The target is a peptidase from Streptomycetaceae.

Target sequence: MSEAAETAETAETAEAGGISASRVYYTTSEKTTKVRSGPSTSHRLVRTLPKHSAVNIGCQCDGEKVSGPYGTSKIWDRIAPGQYIPDAYVHTGSDGYVAPRC

Starting nanobody, numbered sequentially along the chain: QVQLQESGGGLVQAGGSLRLSCAASGRSISLYEMGWYRQAPGKEREFVATIIDGGRPFYADSVKGRFTISRDNAKNTVYLQMNSLKPEDTAVYYCAAVPADGDSYYDDDDVPFYWGQGTQVTVSS

This is the structural model for those sequences.
């Protein structure tokens, strides 16, 4: 189901450039989102995202189960090398994986 | 609370360089994760760079290799050195501070961001 994320943004036209079919998702508007060095809240804090931050999800993996504004999930999103956020904080419009597994 | 004042913006030709400064007052920058964000006309504010964990910086992919964030605790100031500037770097650049207390590892999640007023960077072709 590709809805608003199919608004012919740069990510859609990048398919000819390789595997990076990135889409823009937004973190919750309710609170900030901590970025960790791995898929758990016990991994080192890397940086803090403002509310409603735009992110690209490069891959997703299972990690610590986190409860957040979009429910409870073990899915963690890698938004850059060494940078992970809990999917429970990201509005993807889907209840499962929306990117390749890490 | 911490107050932030940016300076160093201006007009520069593509390929040129600028150095932005963010002077902090009210609190030591050592208490904060310090960062730079930018907002181009008609676009949402986006992450540029941050310094955390003893000065290990992180950068947006679009600026890696061209921009360098650094800090000077004695002057309570954070810098953004911008090299090889491109027209798409044109934006208002904001300094940001967010409490970096280790306590945030316990609970999450809602720490306040403190923002400067911004400095305009314009890169002409």
């Amino acid at each position: 189901m590709s809805e608003a994320a199919e608004t012919a943004e740069t990510a859609e036209t990048a398919e000819a450039g390789g595997i990076s079919a990135s889409r823009v998702y937004y973190t919750t508007s309710e609170k900030t989102t901590k970025v960790r060095s791995g898929p758990s809240t016990s991994h080192r804090l890397v940086r803090t995202l403002p509310k409603h931050s735009a992110v690209n999800i490069g891959c997703q993996c299972d990690g610590e189960k986190v409860s957040g504004p979009y429910g409870t999930s073990k899915i963690w999103d890698r938004i850059a090398p060494g940078q992970y956020i809990p999917d429970a904080y990201v509005h993807t419009g889907s209840d499962g994986y929306v990117a390749p597994r890490c | 609370q911490v107050q932030l004042q940016e300076s160093g913006g201006g007009l520069v030709q593509a390929g040129g360089s600028l150095r932005l400064s963010c002077a902090a007052s009210g609190r030591s920058i050592s208490l904060y994760e310090m960062g730079w964000y930018r907002q181009a006309p008609g676009k949402e504010r986006e992450f540029v760079a941050t310094i955390i964990d003893g000065g290990r910086p992180f950068y947006a992919d679009s600026v890696k290799g061209r921009f360098t964030i650094s800090r000077d605790n004695a002057k309570n100031t954070v810098y953004l050195q911008m090299n090889s500037l491109k027209p798409e770097d044109t934006a208002v650049y904001y300094c940001a501070a967010v409490p970096a207390d280790g306590d945030s590892y316990y609970d999450d999640d809602d720490v306040p961001f403190y923002w400067g007023q911004g400095t305009q960077v314009t890169v002409s072709s």

Every structure and binding outcome here comes from prediction, and none has been measured.

## Step 1: Two edits in CDR3

With A100Y and V111D in the binder's third binding loop, CDR3, the modelled interface improves. A100 had no steady contact, whereas the larger tyrosine reaches target L45. V111 only grazed target T32 and T48, while the aspartate forms a salt bridge with target K34. Either gain could outweigh the bridge between binder D110 and target K51, lost as the pose shifts. Both edits enter the working design.

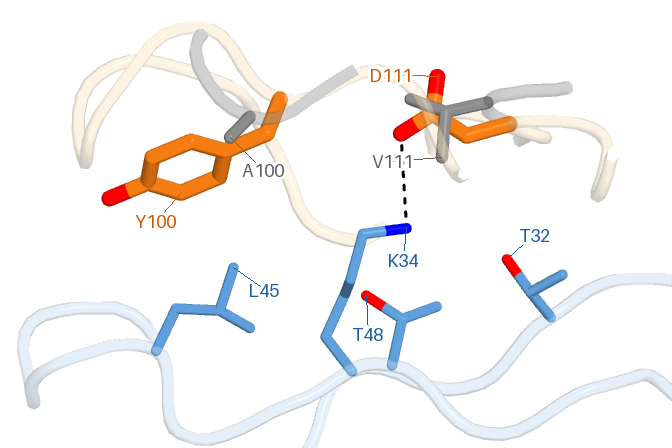
A100Y and V111D near target T32, K34, L45 and T48, with old side chains gray, new ones orange and target residues blue. Here and below, any dashes link polar atoms that lie close in one sampled model; the discussion ignores those that don't recur across predictions.

## Step 2: Moving an aspartate

S104D and D107G leave predicted affinity about the same. Position 104 has no steady contact before or after. Glycine gives up D107's salt bridge to target R36 and its contacts with target T41 and Y89. The binder resettles, losing contacts at D110 and D111 while its D109 picks up target K31, T32 and Y89, which may compensate. Neither edit is kept.

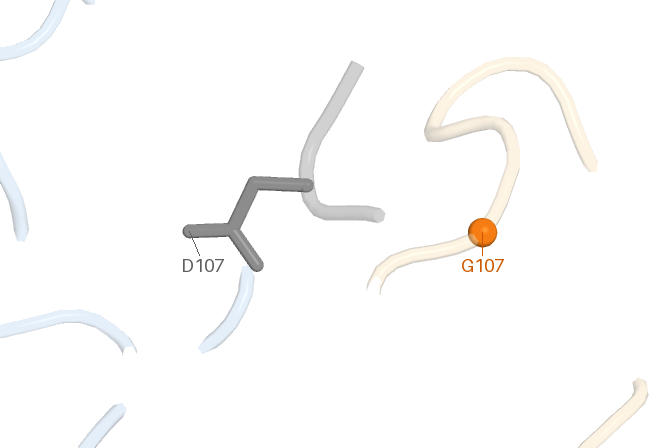
D107G, with the old binder laid onto the new pose.

## Step 3: Positions 33 and 52

E33S with I52Y is strongly disfavored by the calculation. Binder E33 lay against target R47 and hydrogen-bonded to both the side chain and backbone of target T48, while I52 touched target L45. The variant has no reliable pose. Serine may be too short to make those bonds, though the bulkier tyrosine could also contribute.

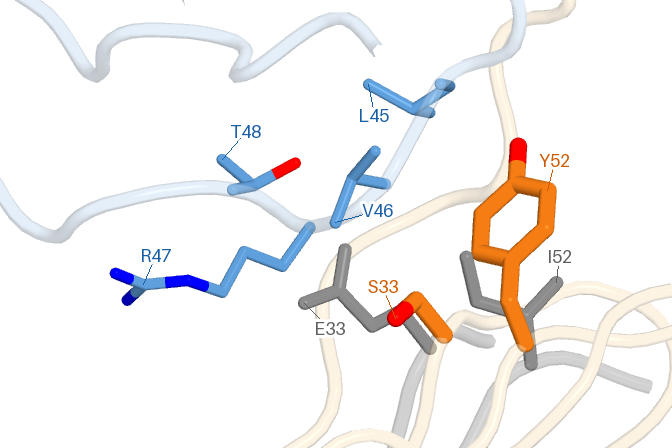
E33S and I52Y beside target L45, V46, R47 and T48.

## Step 4: Two positive charges

E33K and Y100R make predicted affinity much lower. The binder can no longer be placed with confidence. Lysine puts a positive charge where glutamate lay against target R47, and arginine replaces the ring resting on target L45, so repulsion and lost packing are both plausible causes.

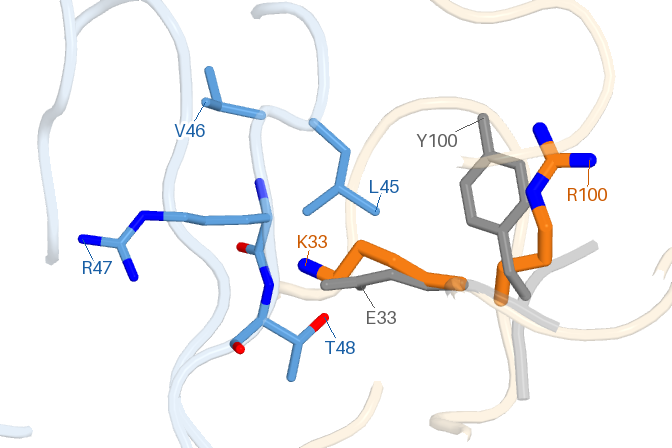
E33K and Y100R laid onto the earlier pose, near target L45, R47 and T48.

## Step 5: Aromatics to glutamates

The predicted effect of F58E and Y105E is strongly negative. Binder F58 leaned on target V46, R47 and Q83, and Y105 on target K34 and L45. No dependable pose remains, suggesting that nearby positive charges are not enough to make glutamates a substitute for this packing.

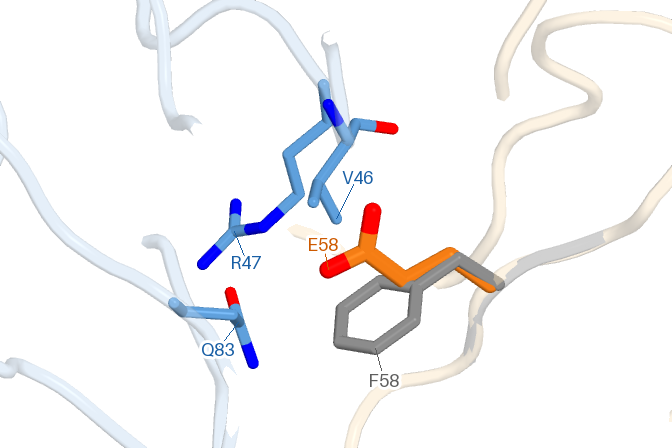
F58E laid onto the earlier pose, beside target V46, R47 and Q83.

## Step 6: Moving a phenylalanine

With D103F and F113T, the modelled interface deteriorates sharply. Binder D103 only brushed target L45, but F113 covered target T32, T48, L49 and P50. The variant's placement is uncertain. Shrinking that broad ring to a threonine seems the likelier cause, although the edits are not separated.

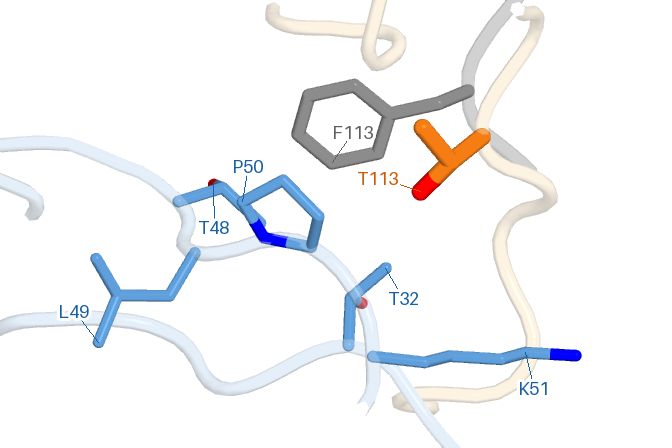
F113T beside target T32, T48, L49 and P50.

## Step 7: Positions 33 and 103

Predicted affinity is far lower with E33A and D103N. Alanine cannot make E33's side-chain hydrogen bonds to target T48, whereas asparagine is a mild change at a peripheral position. That points toward position 33, though there is no trustworthy pose to inspect.

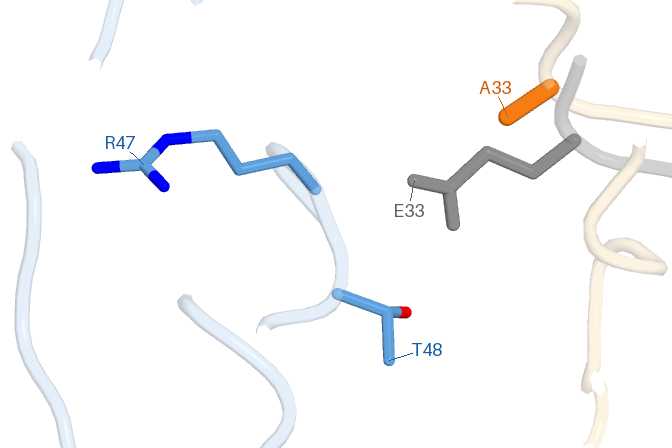
E33A next to target R47 and T48.

## Step 8: Moving an arginine

R56I with D110R is disfavored by the calculation. Isoleucine removes a positive charge near target R44 but makes no steady contact, and R110 loses the aspartate's contact with target K31, perhaps through repulsion. The binder shifts, and its links from E44 to target Y26, I52 to target L45 and D111 to target K34 also go.

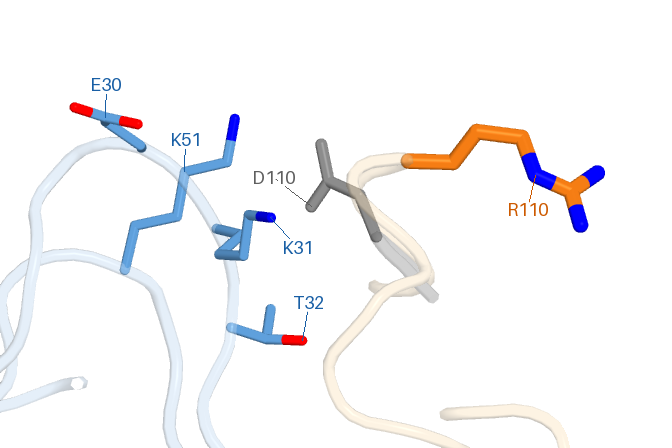
D110R near target E30, K31, T32 and K51.

## Step 9: Positions 105 and 113

Y105L and F113Y have a negative predicted effect. Leucine loses Y105's packing against target K34 and L45. Y113 keeps the phenylalanine's contacts and adds a hydrogen bond to the backbone of target T48. That bond apparently cannot offset the losses, which extend to binder I52 and D110 as the pose moves.

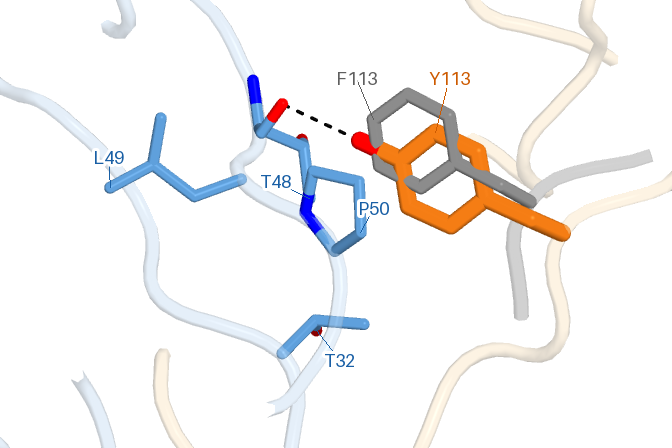
F113Y against target T32, T48, L49 and P50.

## Step 10: Smaller residues in CDR3

The modelled interface deteriorates with Y100T and D107G. Threonine no longer reaches target L45, and glycine drops the bridge to target R36. In the shifted pose, binder Y105 meets target T41 while D110 leaves target K31. Since D107G was part of a neutral pair in step 2, losing the tyrosine is the likelier problem.

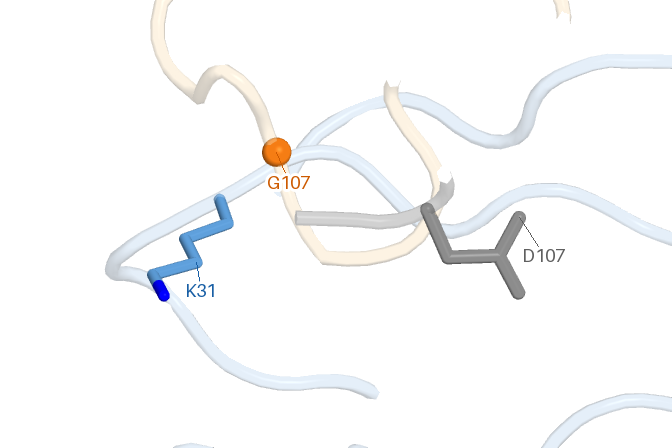
D107G near target K31, with the old binder laid onto the new pose.

## Step 11: Neighbors in CDR2

With P57T and F58V, predicted affinity is much higher. Position 57 has no steady contact either way, and valine only skims target V46, R47 and Q83, where phenylalanine packed.

The gains lie elsewhere. Binder R56 now rests against target R44 and hydrogen-bonds to the backbone of target L45, and D110 regains its bridge to target K51, although I52 leaves target L45. Removing a rigid proline and a bulky ring may let the loop settle differently. Both edits join the working design.

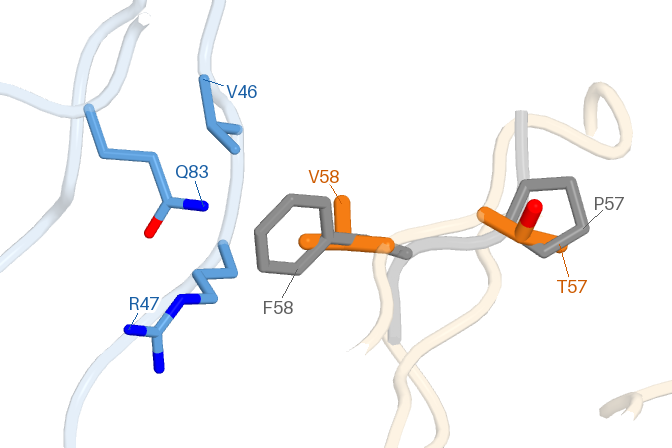
P57T and F58V with target V46, R47 and Q83.

## Step 12: Positions 98 and 107

The calculation strongly disfavors V98L with D107S. Leucine touches target T48 just as valine did. D107, which by now only brushes target Y89, becomes a serine that grazes target K34. Binder D111 loses its bridge to that lysine, but the contacts at the edited positions do little to explain so large a drop.

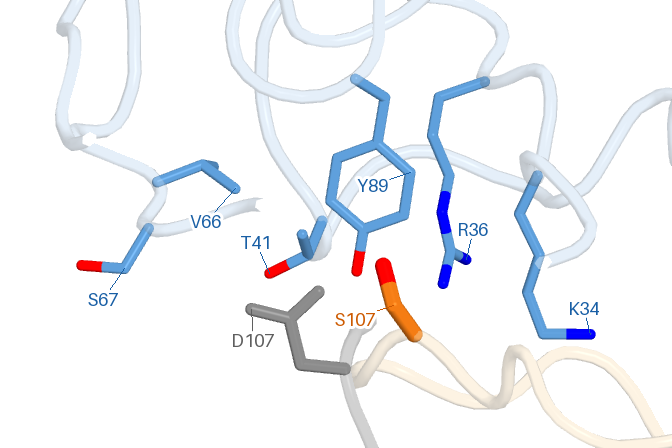
D107S among target K34, R36, T41 and Y89.

## Step 13: Two CDR3 aspartates

D101L and D107E are roughly neutral in the calculation. Position 101 has no steady partner in either form. The longer glutamate reaches target Y89, and the backbone of binder D103 gains a hydrogen bond to target R36, yet these additions bring no clear predicted benefit. The working design stays as it is.

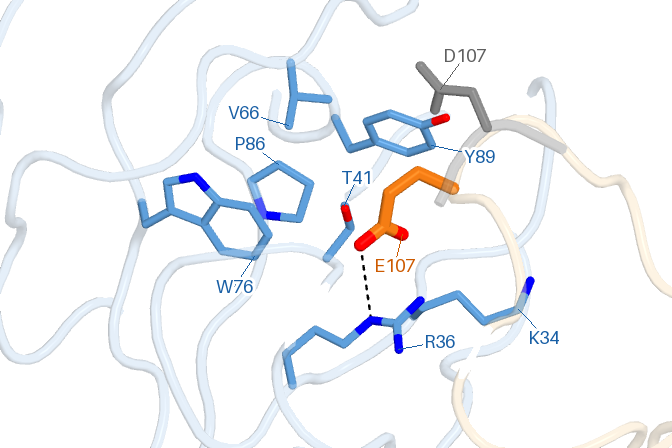
D107E among target K34, R36, T41 and Y89.

## Step 14: Positions 33 and 102

E33Q and G102I leave predicted affinity far lower. Glutamine keeps a hydrogen bond to target T48 but loses the bond to its backbone and the packing against target R47 and T48. I102 finds no steady partner, and the shifted binder loses the bond from R56 to target L45. Glutamate's charge may matter as well as its length, though replacing a flexible glycine could also strain CDR3.

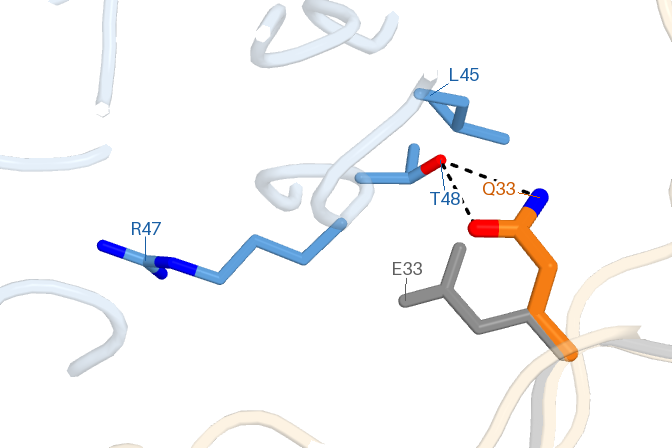
E33Q near target L45, R47 and T48, with the old binder laid onto the new pose.

## Step 15: Tyrosines in CDR2

With R56Y and V58Y, the modelled interface deteriorates badly. The rings lie against target R44 and V46 respectively, but the arginine's hydrogen bond to target L45 is gone. The binder shifts, gaining some packing while its D110 and D111 lose their salt bridges, which looks like a poor trade.

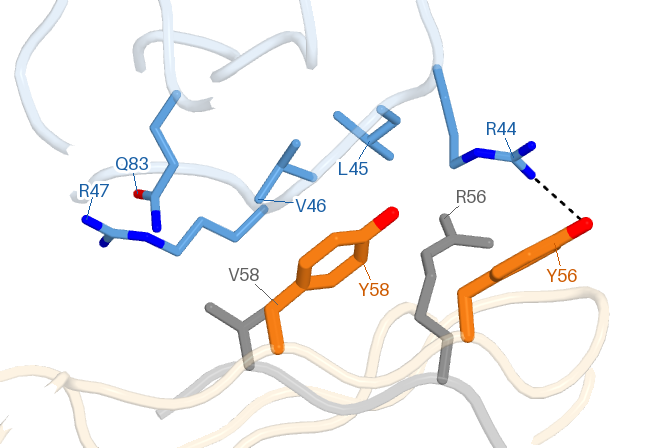
R56Y and V58Y beside target R44, L45, V46 and R47.

## Step 16: Positions 56 and 104

R56K and S104G have a large negative predicted effect. As the pose moves, lysine stays near the like charge of target R44, without arginine's packing or its bond to target L45. Position 104 also loses a backbone hydrogen bond to target R36. Positive charge alone seems not to reproduce what arginine's flat, hydrogen-bonding tip does.

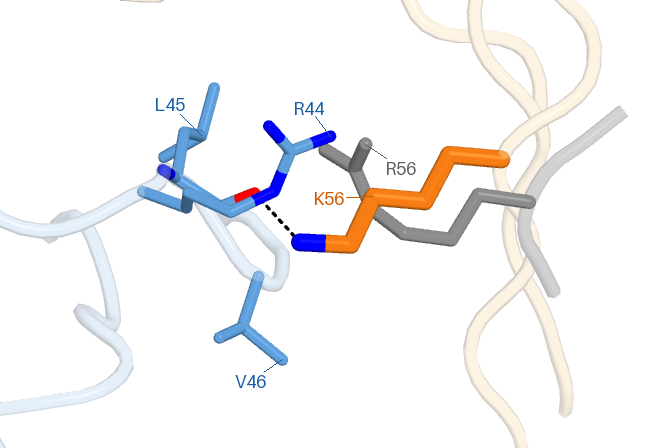
R56K next to target R44, L45 and V46.

## Step 17: Positions 111 and 113

Predicted affinity is much lower for D111S with F113E. The edits remove the charge that paired with target K34 and the ring that covered target T32, T48, L49 and P50. No convincing pose emerges, and either loss could be responsible.

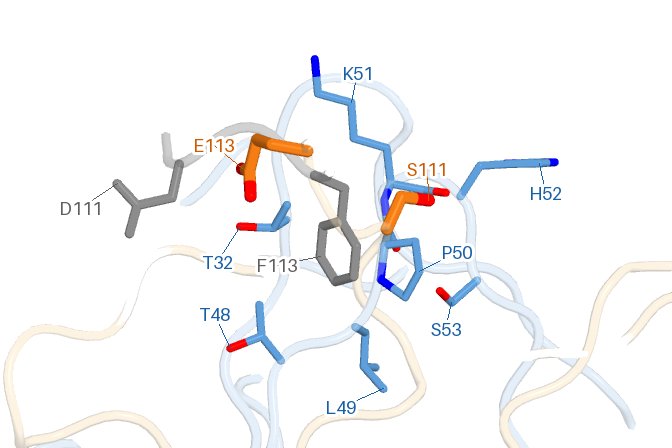
D111S and F113E laid onto the earlier pose, near target T32, T48, P50 and K51.

## Step 18: Positions 107 and 113

D107I with F113Y is disfavored by the calculation. Isoleucine turns a glancing contact into packing against target T41, V66 and Y89. Y113 again bonds to the backbone of target T48, but this time loses target T32 and L49. Both pairs containing F113Y fall behind, hinting that the hydroxyl is unhelpful despite its bond.

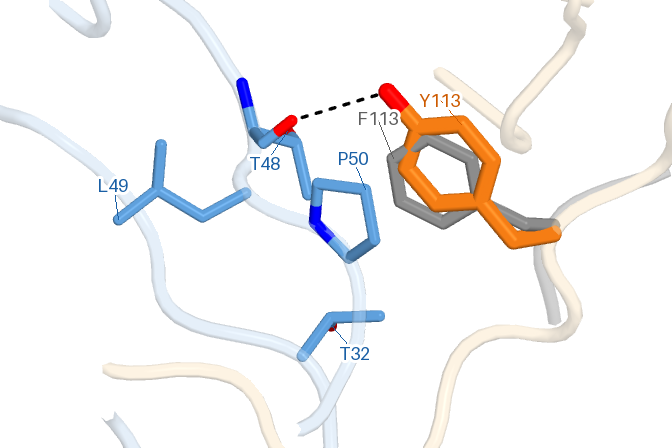
F113Y beside target T32, T48, L49 and P50.

## Step 19: Both ends of CDR3

For V98I and F113N, the predicted effect is strongly negative. Both original residues touched target T48, and the variant cannot be positioned reliably. Small, polar asparagine probably cannot replace the ring, and extra bulk at position 98 may also hurt, which would fit step 12.

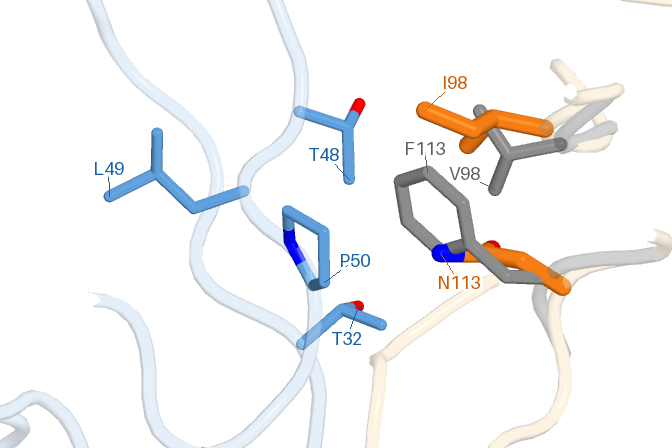
V98I and F113N laid onto the earlier pose, near target T32, T48, L49 and P50.

## What the predictions favor

The best design is the one from step 11, carrying P57T, F58V, A100Y and V111D. Its predicted affinity is much higher than that of the start, and its interface is modelled with moderate confidence.

Final sequence: QVQLQESGGGLVQAGGSLRLSCAASGRSISLYEMGWYRQAPGKEREFVATIIDGGRTVYADSVKGRFTISRDNAKNTVYLQMNSLKPEDTAVYYCAAVPYDGDSYYDDDDDPFYWGQGTQVTVSS

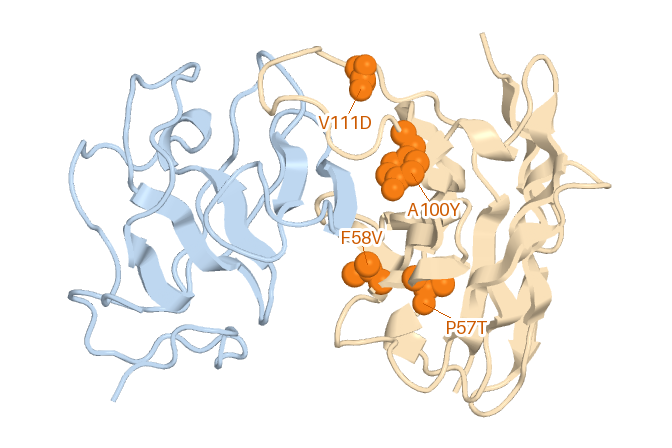
The whole final complex, with the target pale blue, the binder pale orange and side chains that differ from the start as orange spheres.

Because every edit came in a pair, preferences at single positions are inferences. The predictions favor an interface centered on target T48, with a glutamate at binder position 33 to hydrogen-bond to it and a phenylalanine at 113 to cover it and its neighbors. Binder V98 also touches target T48, and a tyrosine at 100 reaches target L45. In the unedited framework, binder Y37 and W115 meet target P50, F47 meets target R47, and E44 bonds to target Y26.

Around this center, the calculation favors aspartates at binder 110 and 111, facing target K51 and K34. In CDR2 it favors an arginine at 56 that bonds to the backbone of target L45, followed by threonine and a compact valine.

The predictions argue against replacing binder E33, R56 or F113, enlarging V98, stripping the rings from Y100 or Y105, and bringing positive charge to positions 33 or 110. Extra contacts at binder 107 show no clear benefit, and new packing is not favored when it comes at the cost of established hydrogen bonds and salt bridges.